User: The target is a bacterial Hpt domain-containing protein, and the binder is a nanobody.

Target: MQLPDDPVLRELLPEFLQTWQHDAVRILEAAQSHNEAELYRLGHTLKGTCLQFGLTELAELGIQLMECARTRAWDEVASLYEQILSGFRAVEQLLRNSAEKH

Starting design: EVQLVESGGGLVQPGGSLRLSCAASGYTSAIRATGWYRQAPGKGREFVAAIFSNGSILYADSVKGRFTISRDNSKNTVYLQMNSLRAEDTAVYYCAAVVYFGGWGVYWGQGTQVTVSS

A model of the two together, with the target as the first chain:
Amino acid sequence: MQLPDDPVLRELLPEFLQTWQHDAVRILEAAQSHNEAELYRLGHTLKGTCLQFGLTELAELGIQLMECARTRAWDEVASLYEQILSGFRAVEQLLRNSAEKH
Amino acid sequence: EVQLVESGGGLVQPGGSLRLSCAASGYTSAIRATGWYRQAPGKGREFVAAIFSNGSILYADSVKGRFTISRDNSKNTVYLQMNSLRAEDTAVYYCAAVVYFGGWGVYWGQGTQVTVSS
């Protein structure tokens, strides 16, 4: 897990993470309601936005959510959700460590 | 979409000054940051300066103290005032906007040439 090299994207990264903090709980809600279309949409959005910021490990989790939606693997979603939260926390820690070392 | 047009480049002697403009049109309220980048012949594109929608400003170390970025929101224009220019500042200067509108995106201008030569 690495921070983006572009200083502008790095500066915008806290806002990027915040936009996901609000939306991430919807992943569990979509799985609980068996909402295939919404789960797929959330996975696709996670993949696309994480790729824009160079967060390839998180983008892979978005791909796995899309697969869960396609195959209706509702029981797998909670584990992916926890991995996504852990990934966002890891990025936040990298930002904290970077600011402390300045 | 967002469209960017740079202007203000030219030929100037060492120690001189130029002011670059980056005029934005389209979904300009969705811009989160506008930055200046430059590319010298045979080199990669490098960051110069940026101004964020919240007013924060960043400069590359190589230009700090010589260049000033500013914004006029009424004209949707970002400026780069370049003072104390040196030969190593010679490059094509590009502006770029980072936008959030249903997703994150980056839009680039076509660039303006700055040449510092005695």

How does this design sit on the target?

Advisor: It mainly covers a helical stretch near the target's N-terminus. With each chain numbered sequentially, not by an antibody scheme, the binder's framework Y37 hydrogen-bonds to target D6, while F47 rests against target P7 and V8. In CDR2, F52 covers target V8, E11 and L12, and L58 meets target P7. R32 in CDR1 lies against target L12 and forms a salt bridge with target E15. In CDR3, V98 also meets target L12, and W104 reaches target E15, F16 and T49.

All structures and binding changes here are computed predictions, not laboratory measurements.

User: Would R32L/L58Y make the binder better?

Advisor: Probably not; it looks far worse than the starting design, our current lead. Leucine cannot replace the salt bridge from R32 to target E15, and tyrosine adds bulk where L58 meets target P7. The variant cannot be placed reliably, so its contacts are unknown, and either change could be responsible.

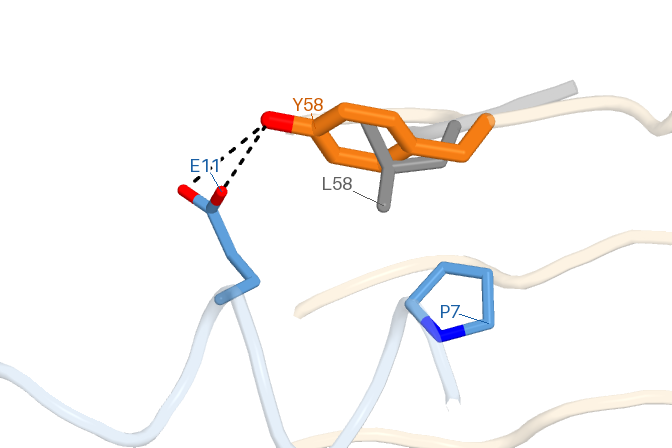
L58Y near target P7 and E11, with the old side chain gray, the new one orange and target residues blue. Each close-up shows one of several predicted models, with close polar atoms joined by dashes; the text goes by what most predictions agree on, which may be fewer bonds.

User: Does the A50L variant bind less well than the current lead?

Advisor: Yes, it is predicted to bind far less well. A50 in CDR2 only grazes target V8, and with leucine no dependable binding arrangement emerges. There may be too little room for a larger side chain.

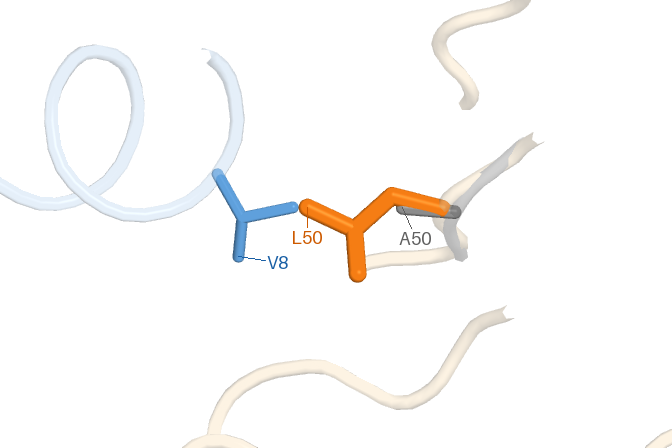
A50L beside target V8, with the variant laid onto the earlier design's pose.

User: True or false: R32Y binds less tightly than the current lead.

Advisor: True, predicted binding is much weaker. The binder's placement becomes uncertain, plausibly because a rigid, neutral ring cannot copy arginine, which lays a flexible stem on target L12 and offers a positive tip to target E15.

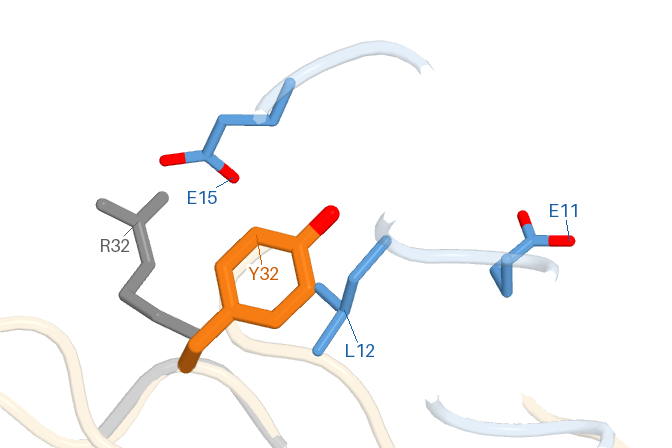
R32Y overlaid on the earlier design's pose, near target E11, L12 and E15.

User: Rank R32H against the current lead: which binds more strongly?

Advisor: Neither; they are predicted to be about equivalent, so R32 stays. Histidine keeps the contact with target L12 and replaces the salt bridge to target E15 with a hydrogen bond. That suggests a polar link can suffice here.

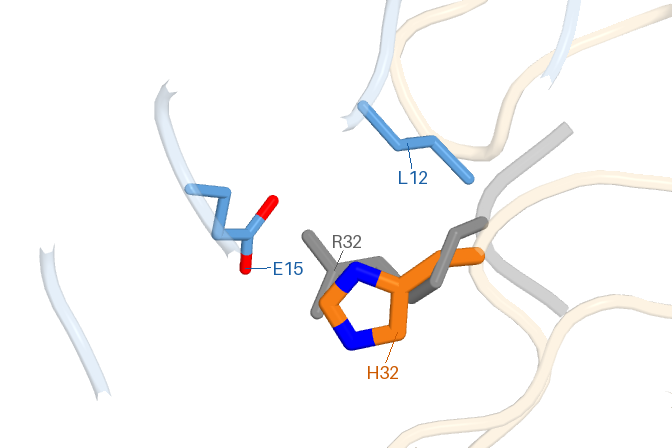
R32H with target L12 and E15.

User: Does R32W/A50V weaken or strengthen the association?

Advisor: It is predicted to weaken it greatly, leaving no trustworthy pose. Tryptophan removes the charge facing target E15, while valine enlarges the side chain beside target V8. Both resemble earlier unfavorable changes, but their effects cannot be separated.

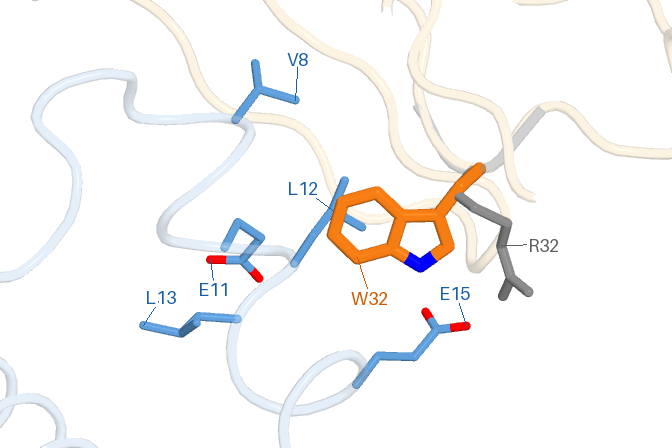
R32W overlaid on the earlier design's pose, among target V8, E11, L12, L13 and E15.

User: I'm curious whether L58V leaves the target bound more firmly.

Advisor: No, about as firmly in the prediction, so L58 stays. The shorter valine only brushes target P7, while a hydrogen bond appears elsewhere, between binder Y100 and target D23. Either the lost packing matters little or the new bond offsets it.

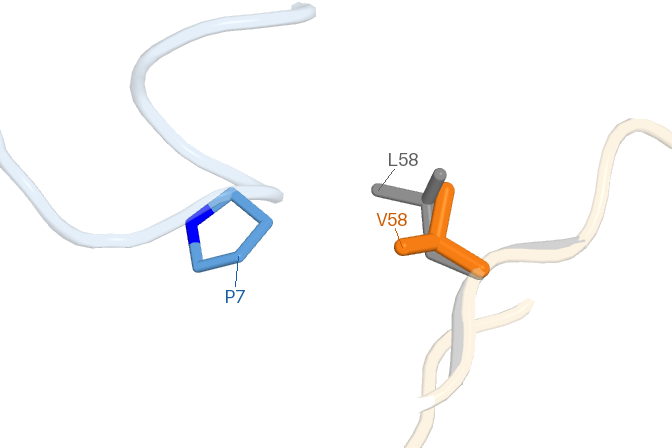
L58V beside target P7, with the old binder laid onto the new pose.

User: Would F52I make the binder better?

Advisor: Probably not; it looks unchanged, and F52 is kept. Isoleucine still meets target E11 but gives up the ring's contacts with target V8 and L12. Binder L58 now reaches target V8, which may compensate.

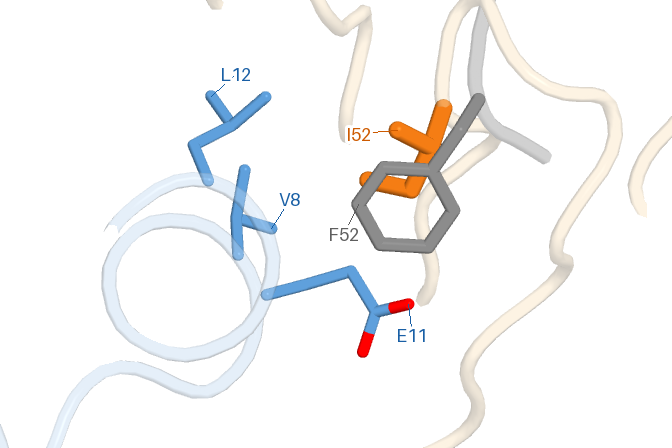
F52I with target V8, E11 and L12.

User: Does S56K bind less well than the current lead?

Advisor: No, it is predicted to bind better, and it becomes the current lead. S56 in CDR2 has no consistent contact, whereas lysine lies along target E11 and forms a salt bridge with it. Its length and positive charge probably help by engaging a second glutamate, one helical turn from target E15.

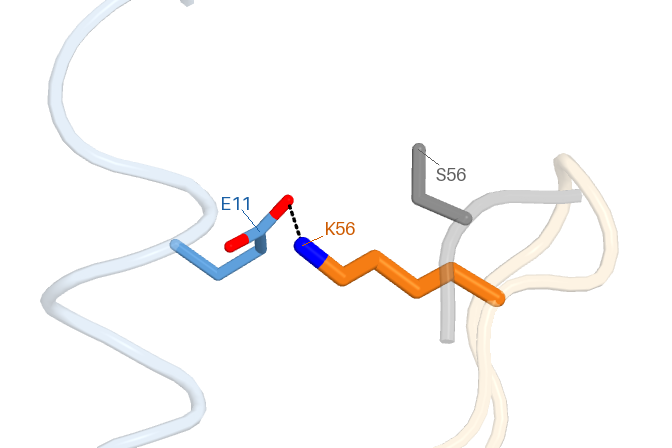
S56K with target E11.

User: True or false: F101H/G105A binds less tightly than the current lead.

Advisor: False; predicted binding is roughly equal, and neither change is kept. Position 101 in CDR3 has no lasting contact with either side chain, and the methyl group added at binder position 105 only skims target Q52.

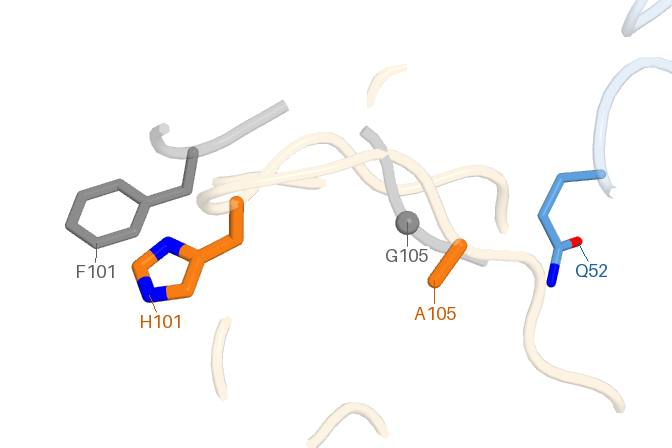
G105A and F101H, with target Q52.

User: Which binds more strongly, R32T/F52I or the current lead?

Advisor: The current lead is predicted to be stronger. Threonine loses the salt bridge to target E15 and scarcely reaches target L12, while isoleucine again lets go of target V8 and L12. F52I alone is neutral in the starting design, which points toward R32T, though loosening both contacts with target L12 together may also matter.

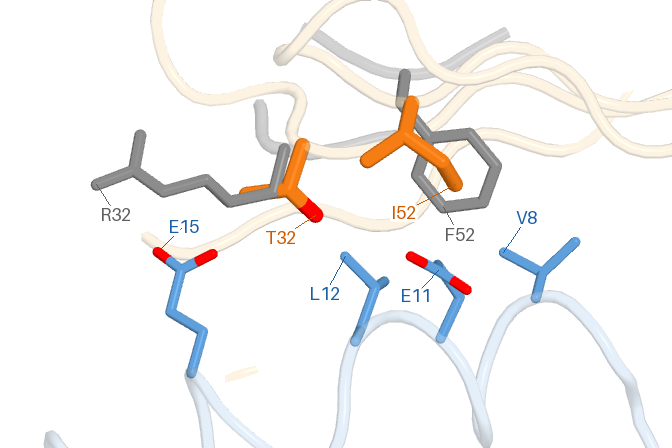
F52I and R32T with target V8, E11, L12 and E15.

User: Does F52S weaken or strengthen the association?

Advisor: It weakens the modelled association. Small, polar serine retains none of the ring's contacts with target V8, E11 and L12. Since isoleucine is tolerated, the position seems to need hydrophobic bulk, though not necessarily a ring.

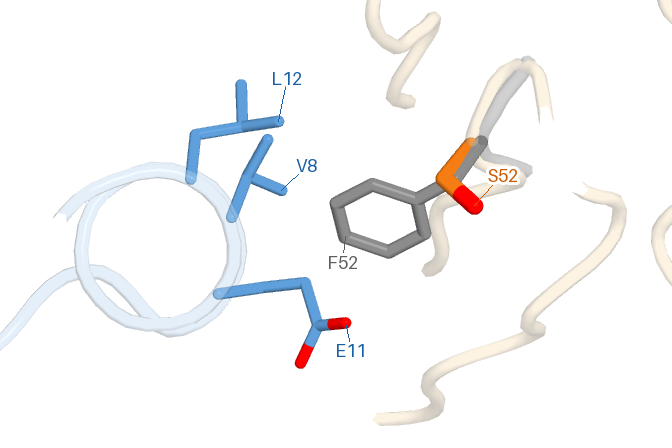
F52S with target V8, E11 and L12.

User: I'd like to know whether G103T holds the target more firmly than the current lead does.

Advisor: Yes, far more firmly by prediction, so it joins S56K in the current lead. G103 in CDR3 makes no stable contact, and threonine only lightly touches target T45 and T49. Those contacts hardly explain so large a gain. Replacing a flexible glycine may steady the loop in a shape that suits the target.

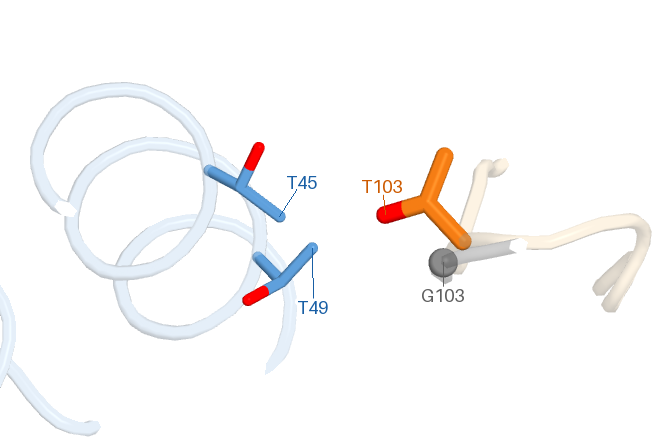
G103T with target T45 and T49.

User: Would Y100I/T103V make the binder better?

Advisor: Probably not; it looks far worse. In the current lead, Y100 rests against target T19 and W104 hydrogen-bonds to that same residue. The variant loses both interactions, with isoleucine merely grazing target E15, although valine sits more closely against target T45 than threonine does. Disruption around target T19 is a plausible cause, but neither change is tested alone.

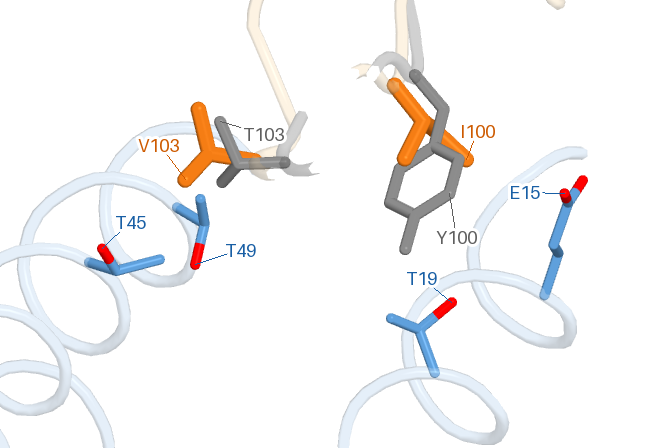
Y100I and T103V with target E15, T19, T45 and T49.

User: Does R32S/V98T bind less well than the current lead?

Advisor: Yes, it is expected to bind far less well. Serine still meets target L12, but the salt bridge to target E15 is gone. Binder V98 contacts target L9 and L12 in the current lead, while threonine keeps only the latter. Losing the charge pair and putting a hydroxyl beside leucines could both contribute.

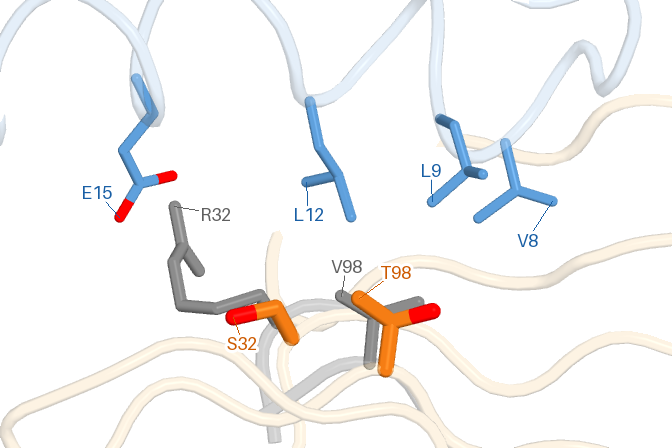
V98T and R32S with target V8, L9, L12 and E15.

User: True or false: R32K/T103S binds less tightly than the current lead.

Advisor: True, its computed binding is weaker. Lysine preserves both the contact with target L12 and the salt bridge to target E15, while serine loses threonine's light touch on target T45 and T49. This hints that threonine's branched side chain matters, although a cost from lysine cannot be excluded.

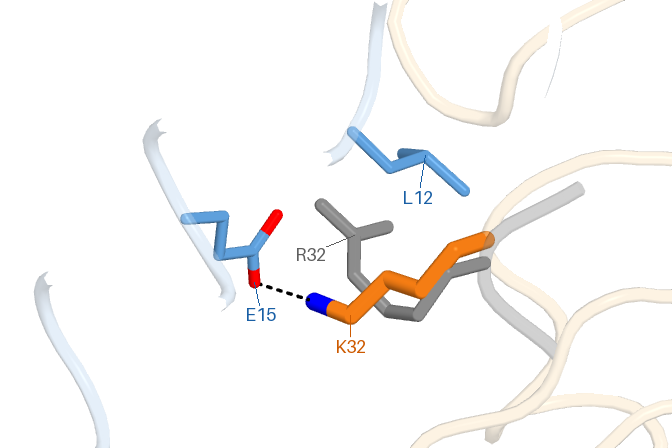
R32K with target L12 and E15.

User: Rank F101H alone against the current lead: which binds more strongly?

Advisor: Neither; they look equivalent in the prediction, so the current lead stands. Neither phenylalanine nor histidine engages the target consistently, which fits the lack of effect.

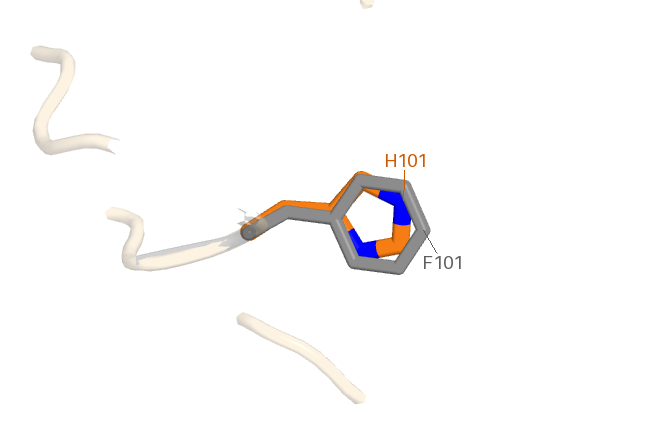
F101H, with no target residue close enough to be drawn.

User: Does V106W weaken or strengthen the association?

Advisor: It is predicted to weaken it. V106 in CDR3 only brushes target Q52, whereas tryptophan presses against target L9 and Q52. The added contact does not explain the decline; perhaps accommodating the large ring strains the loop.

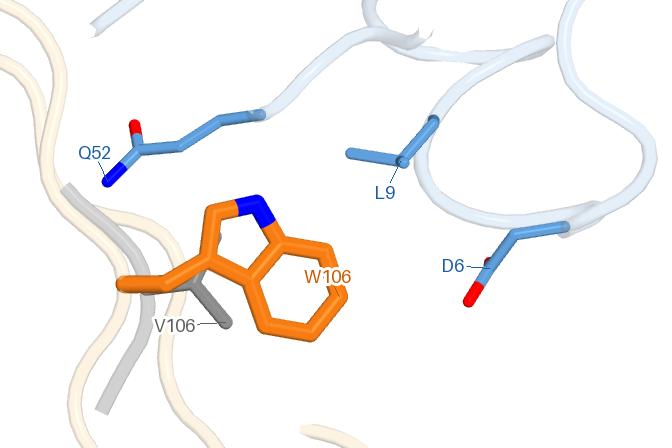
V106W with target D6, L9 and Q52.

User: I'm curious whether F101H/V106I leaves the target bound more firmly.

Advisor: Yes, more firmly in the prediction, and both changes enter the current lead. Binder H101 still has no regular contact, but isoleucine extends valine's reach to settle against target L9 and Q52. Because F101H alone is neutral, V106I probably supplies the gain. Tryptophan reaches the same residues, so the advantage seems to lie in isoleucine's more modest size or its branched shape.

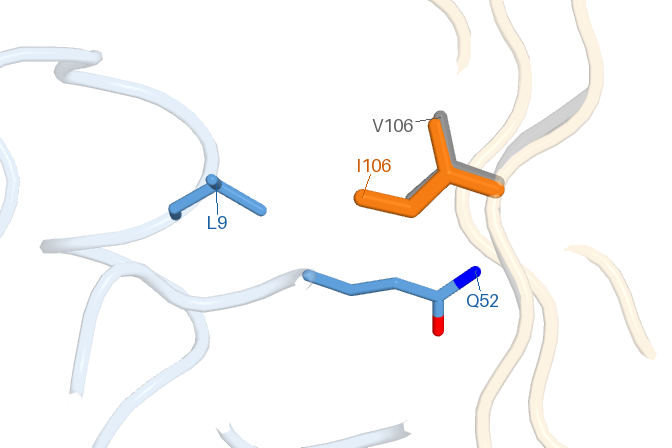
V106I with target L9 and Q52.

User: Would W104I make the binder better?

Advisor: Probably not; it looks far worse. In the current lead, W104 spans target E15, F16, T19, T49 and F53 and hydrogen-bonds to target T19. Isoleucine meets only target T49, Q52 and F53, and binder Y100 also loses its contact with target T19. Tryptophan's broad ring and hydrogen-bond donor probably anchor CDR3 across the target's helices in a way isoleucine cannot.

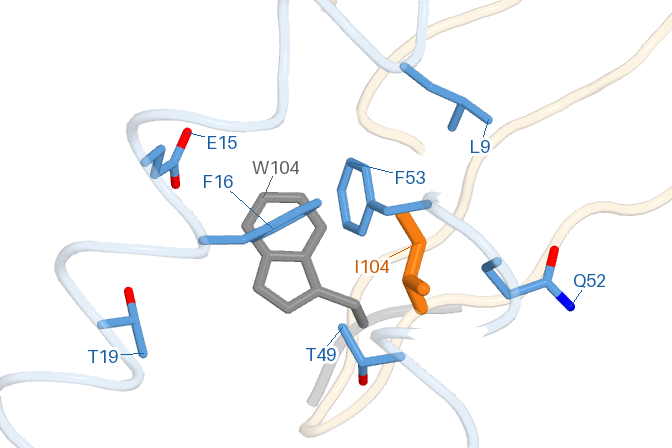
W104I with target L9, E15, F16, T19, T49, Q52 and F53.

User: Which design is best overall?

Advisor: The one carrying S56K/F101H/G103T/V106I. It is predicted to bind far better than the starting design, with a confidently modelled interface.

Final design: EVQLVESGGGLVQPGGSLRLSCAASGYTSAIRATGWYRQAPGKGREFVAAIFSNGKILYADSVKGRFTISRDNSKNTVYLQMNSLRAEDTAVYYCAAVVYHGTWGIYWGQGTQVTVSS

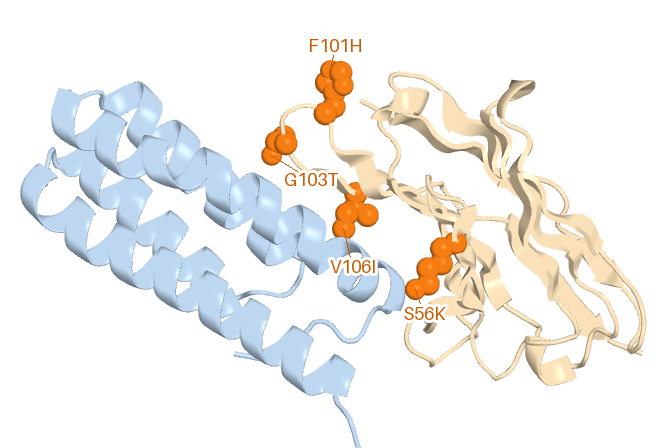
The whole final complex, with the target pale blue, the binder pale orange and side chains that differ from the start as orange spheres.

User: What does this target want from a binder?

Advisor: The predictions favor hydrophobic cover for target V8, L9 and L12, with polar partners for the neighboring glutamates. On the binder, that means lysine at 56 for target E11, arginine or histidine at 32 for target E15, and a sizable hydrophobic residue at 52. Binder Y37 and F47 hold the edge around target D6, P7 and V8, though no variant tests them.

In CDR3, they favor tryptophan at 104 as the apparent anchor, threonine at 103 and isoleucine at 106. Binder V98 and Y100 look worth keeping, although the evidence comes only from paired changes. Position 101 tolerates histidine, and 58 in CDR2 tolerates valine.

They disfavor side chains at binder position 32 that give up the polar link to target E15, added bulk at 50, serine at 52, isoleucine at 104 and a ring as large as tryptophan's at 106.